A phenylalanine sits among the strands of the target, a Nudix hydrolase domain-containing protein from Candidatus Saccharibacteria. A 93-residue minibinder covers it with two helices and pairs its own first strand with a nearby target strand.

Target: MDTDDAQIEKQPKLSVVLVIEREDGLHLQQRRLKQPYYGFWGHLTGKIRWGETMLEAAARELLEETGLAATLRVAGFYHKLDYDDESGDLLEDKYFCIVHGTSPQGTLLTETDGQHNEWMTIEEFEKKDKKFGSVVETIEIIQGAQVQVRERKYRYNSDDY

Starting binder: RLIYTRTISFSQADFDKILDFAQERPRPDDADSDDDDDDDDDEDFDIDAIDAVQLFQNIFDFVKQLIQNQQQNNPDSDFDFTYTETFYDDDDS

Structure prediction before any mutation:
């Protein structure tokens, strides 16, 4: 039987993004130890599987990638549409459910399948050379008094994609 | 590059209502008006938990409907939300 990984082309990508916060204000961050983007720091993300609720997917990804469990809530949604700058074609259609996690329990696994996990402050994260820019945006969403549903459109040069 | 952002902001209480509706899991207090059998039905075997795609679509459809209702009828007594929209400069002088 063949693997199913090759079946995800040309579909909207449905993901949770987990913003996990300790009582002392540290946030969970992952460094990629695989291509693409080797070395980049960012939040834990993972695909939502057929039949899962968003919180079920978040709990599964958190446990699998870090060994942790946390009190999870849906904190917002983020729809990202990327277009080719010249042709105008849609390159990416991504839905993110932003999940806020508090009171993490368990012992953090420092390395799992291609990821290095670490607790850090926002200040430490911002000093990293290689990092995903969306991390600060999602933290700002969590810290706001209101819950946000956000849609963004980007243009990319085809050479960067 | 970022060319467009739209943000709609809700209180937590209003957002929780949107989530309850979008997740669709039947509320027990509403189930007794239309639940006519003892549960072993084959037609519902596909509906065990809301599909993530459908949940996202329901949320965005509901939010779109809120914006349209406000624009058409101007009632802002049911939801207190803020709405911002930014177009980023595309060069034209």
């Amino acid at each position: 039987m063949d693997t199913d990984d090759a079946q995800i082309e040309k579909q909207p990508k449905l993901s949770v993004v987990l913003v996990i916060e300790r009582e002392d204000g540290l946030h969970l961050q992952q460094r990629r130890l695989k291509q693409p983007y080797y070395g980049f720091w960012g939040h834990l993300t993972g695909k939502i599987r057929w039949g899962e609720t968003m919180l079920e997917a978040a709990a599964r990804e958190l446990l699998e990638e870090t060994g942790l469990a946390a009190t999870l809530r849906v904190a917002g949604f983020y729809h990202k549409l990327d277009y080719d700058d010249e042709s105008g074609d849609l390159l990416e259609d991504k839905y993110f459910c932003i999940v806020h996690g508090t009171s993490p329990q368990g012992t953090l696994l420092t390395e799992t399948d291609g990821q290095h996990n670490e607790w850090m402050t926002i200040e430490e994260f911002e000093k990293k050379d290689k990092k995903f820019g969306s991390v600060v945006e999602t933290i700002e969403i969590i810290q706001g008094a209101q819950v946000q549903v956000r849609e963004r459109k980007y243009r990319y040069n085809s050479d960067d994609y | 590059r970022l060319i467009y952002t739209r943000t709609i902001s809700f209180s937590q209480a209003d957002f929780d209502k949107i989530l309850d509706f979008a997740q669709e899991r039947p509320r027990p207090d509403d189930a007794d008006s239309d639940d006519d059998d003892d549960d072993d039905d084959d037609e519902d075997f596909d509906i065990d938990a809301i599909d993530a795609v459908q949940l996202f679509q329901n949320i965005f459809d509901f939010v779109k409907q809120l914006i349209q209702n406000q624009q058409q009828n101007n009632p802002d007594s049911d939801f207190d939300f803020t709405y911002t929209e930014t177009f980023y400069d595309d060069d034209d002088s």

All structures and outcomes here are computed rather than measured, and may be mistaken. Each round makes swaps in the template, the best binder so far.

## Round 1

Binder Thr5 hydrogen-bonds to and rests against target Arg152, while Asp90 grazes target Arg155. Does swapping Thr5 to Trp and Asp90 to Gln reduce the binder's hold?

Prediction: Yes, the modelled hold is reduced, and the template stays. No reliable pose emerges, but tryptophan may be too bulky for the threonine's place.

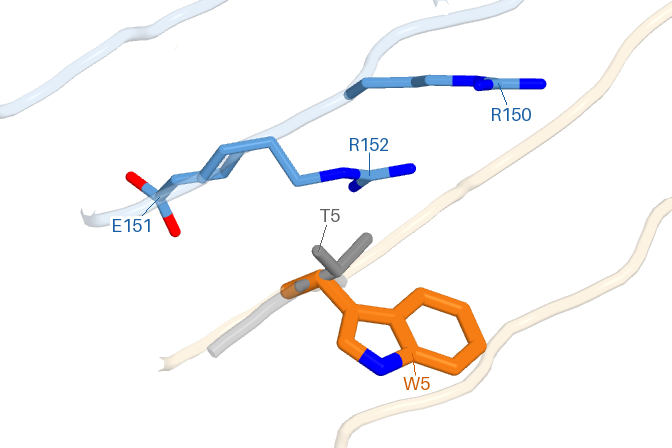
Thr5 to Trp, with the old side chain gray, the new one orange, and target Arg150, Glu151 and Arg152 blue. Dashes in these pictures mark polar contacts in a single prediction; the discussion ignores those that don't recur across predictions.

## Round 2

Binder Ile8 pairs backbones with target Val149, Leu55 brushes target Met54, and Phe60 contacts target Phe77, His79, Tyr95 and Val149. Where do Ile8 to Gln, Leu55 to Glu and Phe60 to Ala leave the design?

Prediction: Behind the template. The model cannot place this variant with confidence. Losing the Phe60 ring is a plausible cause, though all three swaps remove hydrophobic surface.

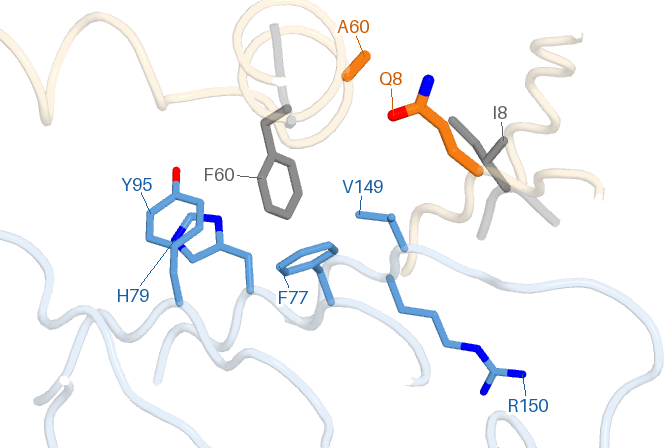
Phe60 to Ala and Ile8 to Gln, with target Phe77, His79, Tyr95 and Val149.

## Round 3

Binder Phe10 pairs backbones with target Val147, while Asp51 has no lasting contact. Do Phe10 to Tyr and Asp51 to Ala make the binder stickier?

Prediction: No, it is expected to be less sticky, so neither is kept. Without a dependable pose, contacts cannot explain why.

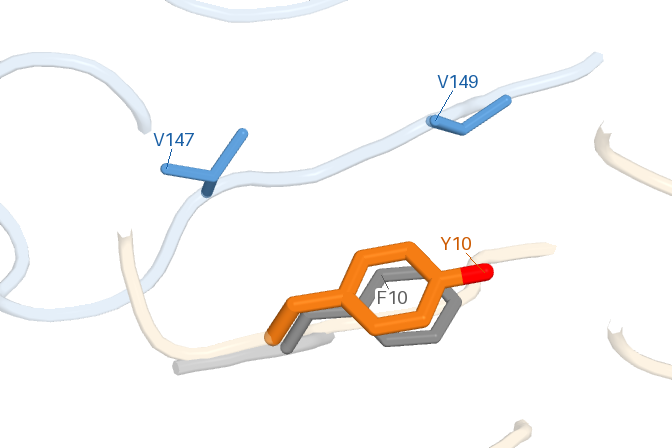
Phe10 to Tyr, with target Val147 and Val149.

## Round 4

Binder Arg1 forms a salt bridge with target Asp85 but lies against the like-charged target Arg155. Ile8 pairs with target Val149. Do Arg1 to Trp and Ile8 to Val gain or lose affinity?

Prediction: The variant gains computed affinity and becomes the template. Trp1 lies against target Asp85 and Arg155, and both positions keep their backbone bonds. Relief of charge repulsion may help, although Val8 could contribute.

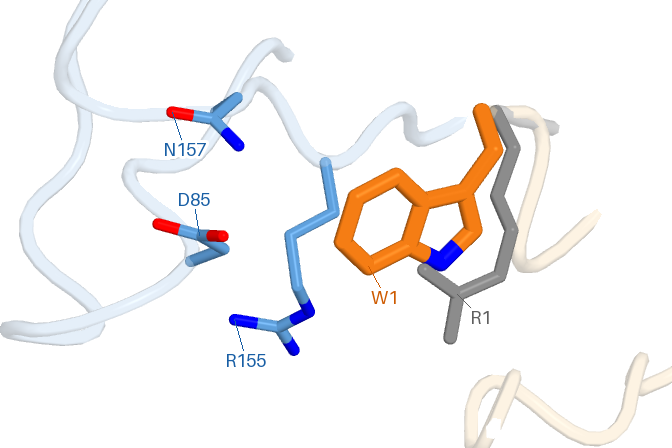
Arg1 to Trp, with target Asp85 and Arg155.

## Round 5

Binder Arg6 forms a salt bridge with target Glu151, Phe10 leans on target Val149, and loop residue Phe45 has no steady partner. Are Arg6 to Leu, Phe10 to Met and Phe45 to Leu together beneficial, detrimental or neutral?

Prediction: Neutral, so the template stays. Both side-chain contacts disappear while the backbone bonds survive, suggesting that strand pairing matters more here.

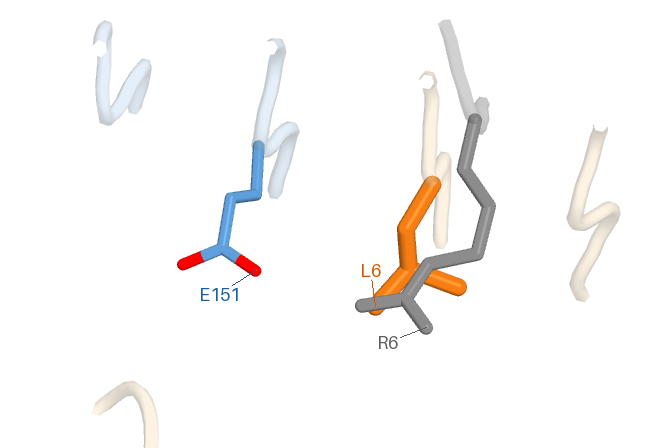
Arg6 to Leu, with target Glu151.

## Round 6

On the binder's helices, Phe15 touches target Phe77, Val147 and Val149, Phe56 touches target Met54, Phe77, Tyr95 and Cys97, and Ala49 has no regular contact. Do Phe15 to Leu, Ala49 to His and Phe56 to Leu loosen the hold?

Prediction: Yes, the expected hold weakens, and the swaps are dropped. Leu15 retains only target Val147, while Leu56 trades target Met54 and Cys97 for Leu14. Leucines probably fill this hydrophobic surface less fully than rings do.

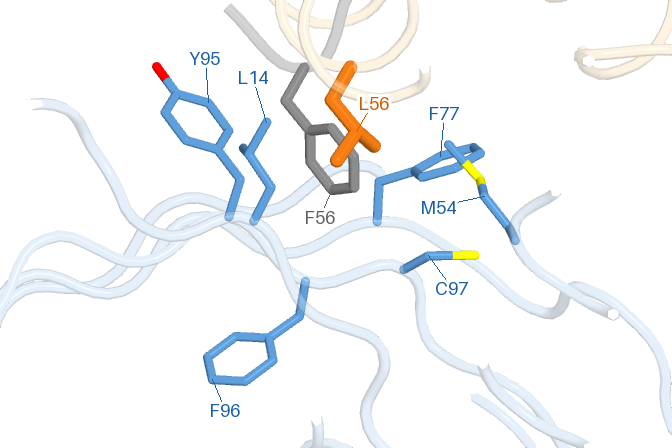
Phe56 to Leu, with target Leu14, Met54, Phe77, Tyr95 and Cys97.

## Round 7

Binder Leu19 and Phe56 meet target Phe77 from different helices. Where does a variant with Leu19 to Gly and Phe56 to Tyr stand?

Prediction: Far behind the template, with no trustworthy pose. Glycine removes a side chain and may destabilize the first helix, while tyrosine may bury an unpaired hydroxyl.

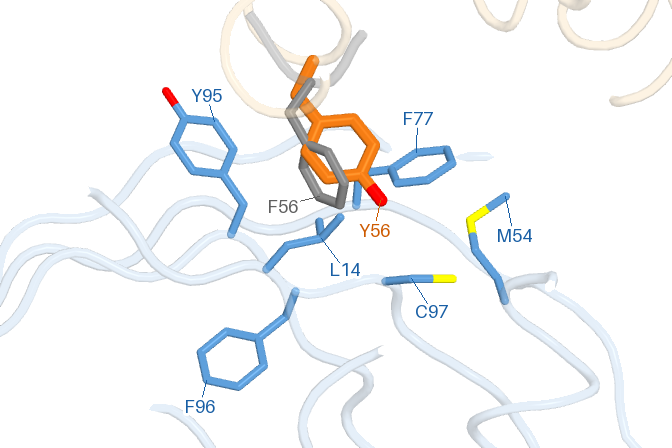
Phe56 to Tyr, with target Met54, Phe77, Tyr95 and Cys97.

## Round 8

Binder Trp1 touches target Asp85 and Arg155, Phe56 sits by target Phe77, and Asp90 now forms a salt bridge with target Arg155. Do Trp1 to Tyr, Phe56 to Trp and Asp90 to Met make the binder stickier?

Prediction: No, it is modelled as about equally sticky, and the template stays. Trp56 additionally reaches target Leu14, Ile48 and Phe96, but the Asp85 contact and the salt bridge vanish. A larger ring seems to fit, though gains and losses may cancel.

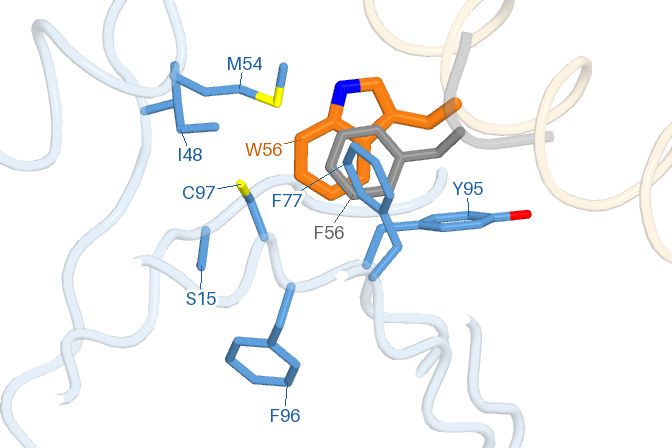
Phe56 to Trp, with target Ile48, Met54, Phe77, Tyr95 and Phe96.

## Round 9

Binder Leu2 rests on target Arg152 and Tyr154, and Ile3 pairs backbones with target Lys153. Do Leu2 to Phe and Ile3 to Leu gain or lose affinity?

Prediction: Computed affinity falls, so neither is kept. Phe2 only skims target Lys153, and binder positions 1 and 3 lose their backbone bonds. The strand's end may loosen without the strand-favoring isoleucine.

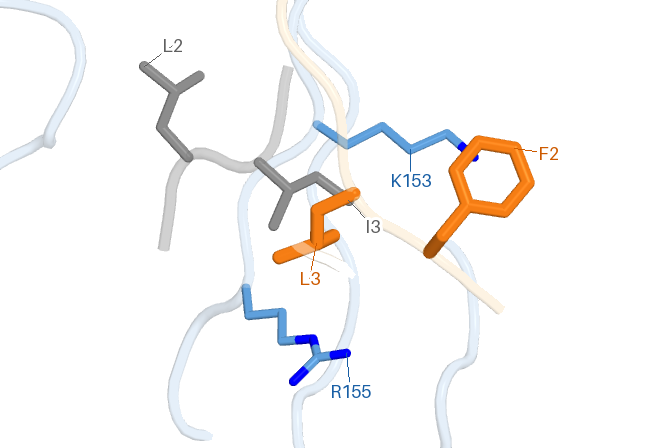
Leu2 to Phe and Ile3 to Leu, with target Lys153 and Arg155 and the old binder overlaid on the new pose.

## Round 10

In the binder's second helix, Ala52 grazes target Leu14 and Leu55 has no stable contact. Which label suits Ala52 to Gln with Leu55 to Phe: beneficial, detrimental or neutral?

Prediction: Beneficial, and this becomes the template. Gln52 hydrogen-bonds to the backbone of target Glu52, and Phe55 settles against target Met54 and Phe77. Either larger side chain may help by spanning a gap.

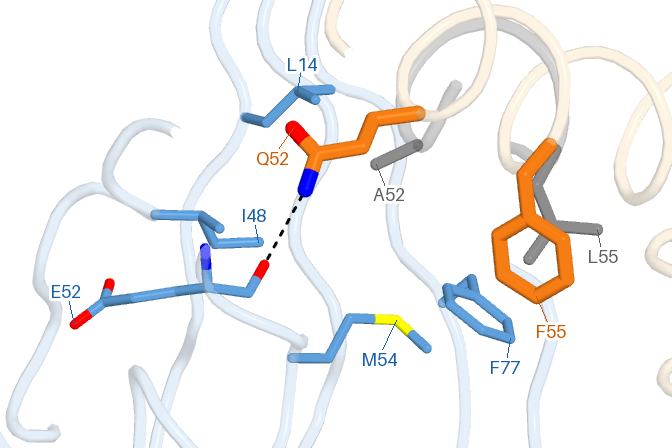
Ala52 to Gln and Leu55 to Phe, with target Leu14, Glu52, Met54 and Phe77.

## Round 11

Binder Trp1 covers target Asp85 and Arg155, Arg6 pairs its charge with target Glu151, and Ser11 lacks a steady partner. Do Trp1 to Gly, Arg6 to Leu and Ser11 to Thr reduce the hold?

Prediction: No, the modelled hold becomes firmer, and all three enter the template. The backbone bonds persist, binder Lys64 takes over the salt bridge to target Glu151, and binder Phe60 reaches target Arg150. These contacts may explain the gain, but no single swap can be credited.

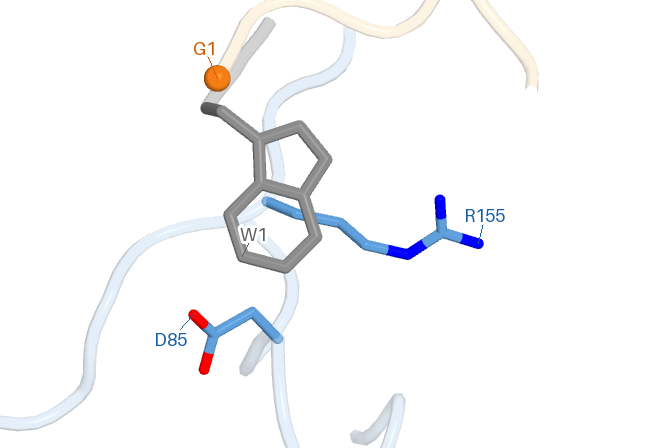
Trp1 to Gly, with target Asp85 and Arg155.

## Round 12

Binder Phe10 touches target Val149, Phe15 covers target Val74, Gly76, Phe77 and Val147, and Gln52 now rests on target Leu14. Where do Phe10 to His, Phe15 to Asp and Gln52 to His place the design?

Prediction: Far behind the template, with an uncertain pose. Putting aspartate's charge against a hydrophobic patch is probably costly, and the histidines may add to the loss.

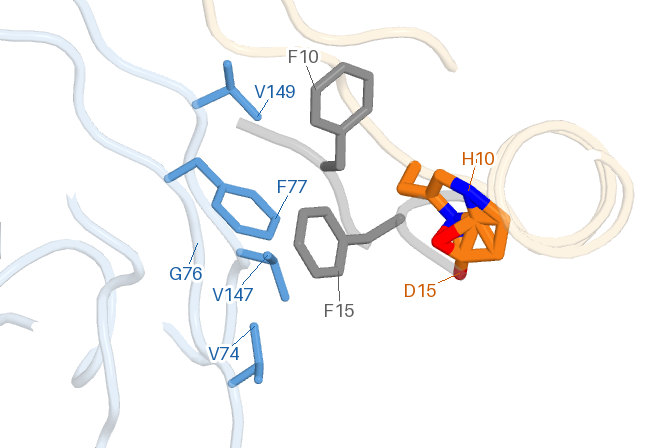
Phe15 to Asp and Phe10 to His, with target Val74, Phe77, Val147 and Val149.

## Round 13

Binder Ile50 brushes target Gln11, and loop residue Tyr88 makes no lasting contact. Do Ile50 to Ser and Tyr88 to Phe make the binder stickier?

Prediction: No, expected stickiness is about equal, and the template stays. Ser50 still brushes target Gln11, though binder Asp48 leaves target Trp50. Both swapped positions appear peripheral.

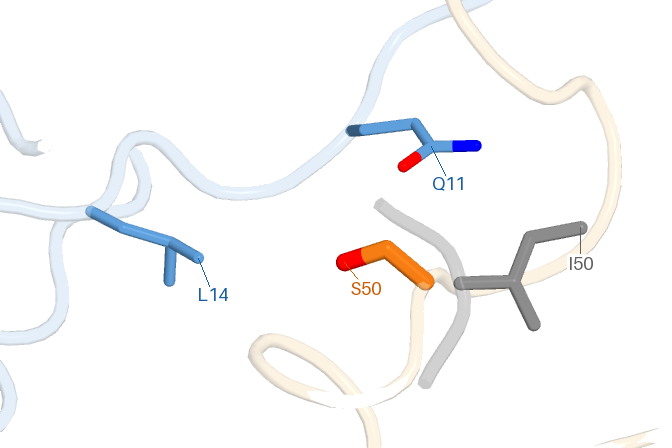
Ile50 to Ser, with target Gln11 and Leu14.

## Round 14

Binder Gly1 and Leu6 pair backbones with target Arg155 and Glu151 respectively, and binder Lys64 forms a salt bridge with that glutamate. Do Gly1 to Trp, Leu6 to Asn and Lys64 to Asn gain or lose affinity?

Prediction: Computed affinity drops sharply, and none is kept. Trp1 regains target Asp85 and Asn6 adds a hydrogen bond to target Glu151, but the salt bridge goes, as does binder Thr7's bond to target Glu137. Earlier templates carry Trp1, so the asparagines, which suit strands and helices poorly, are likelier causes.

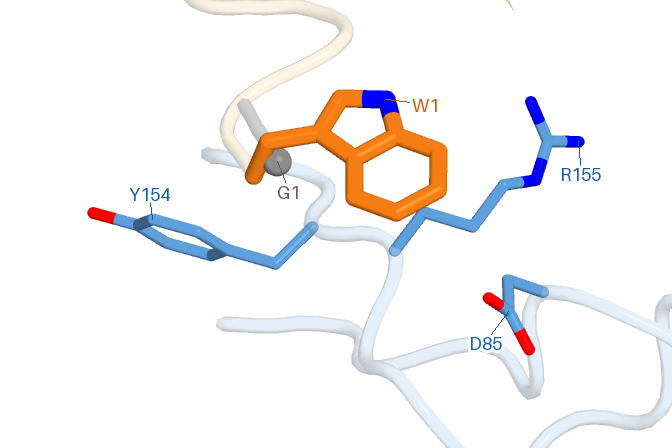
Gly1 to Trp, with target Asp85, Tyr154 and Arg155.

## Round 15

Binder Phe56 contacts target Leu14, Met54, Phe77, Tyr95 and Cys97, and binder Gln57 touches the same tyrosine. Is Phe56 to Met with Gln57 to Lys beneficial, detrimental or neutral?

Prediction: Detrimental, so the template stays. Lys57 adds target Pro12, but Met56 misses target Cys97 and binder Phe55 loses target Phe77. A flexible chain may support this cluster less well than a ring.

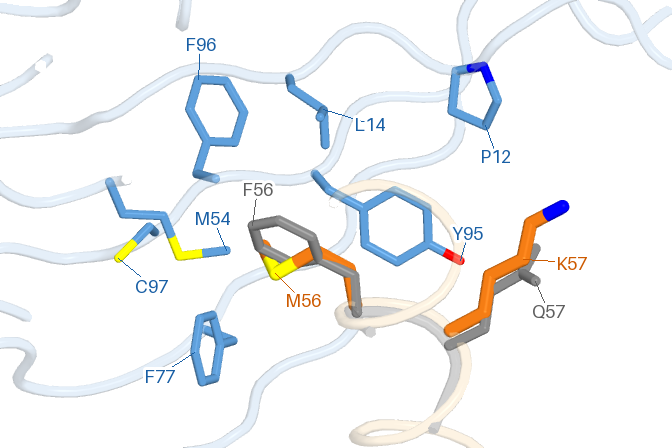
Phe56 to Met and Gln57 to Lys, with target Pro12, Phe77, Tyr95 and Cys97.

## What the target wants

The best design comes from round 11 and is predicted to bind far better than the start. It carries Arg1 to Gly, Arg6 to Leu, Ile8 to Val, Ser11 to Thr, Ala52 to Gln and Leu55 to Phe.

Final binder: GLIYTLTVSFTQADFDKILDFAQERPRPDDADSDDDDDDDDDEDFDIDAIDQVQFFQNIFDFVKQLIQNQQQNNPDSDFDFTYTETFYDDDDS

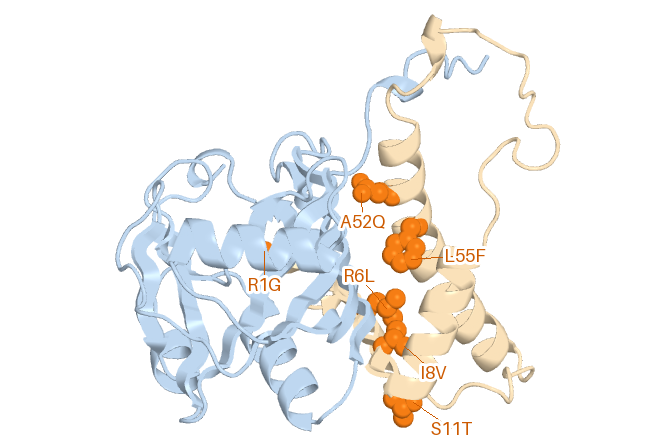
The final complex, with the target pale blue, the binder pale orange and changed side chains as orange spheres.

The predictions favor a binder strand, positions 1 to 10, whose backbone pairs with target Val147 through Arg155. They prefer an uncharged position 1, Leu2 and Ile3 left in place, and a positive partner such as Lys64 for target Glu151.

Around target Phe77, they favor hydrophobic packing from the binder's helices: phenylalanines at 15, 55, 56 and 60, supported by Leu19, with tryptophan apparently tolerated at 56. They disfavor variants that shrink these side chains or make them more polar, or that put asparagine at 6 and 64. Because every round combines swaps, each single-position preference remains an inference.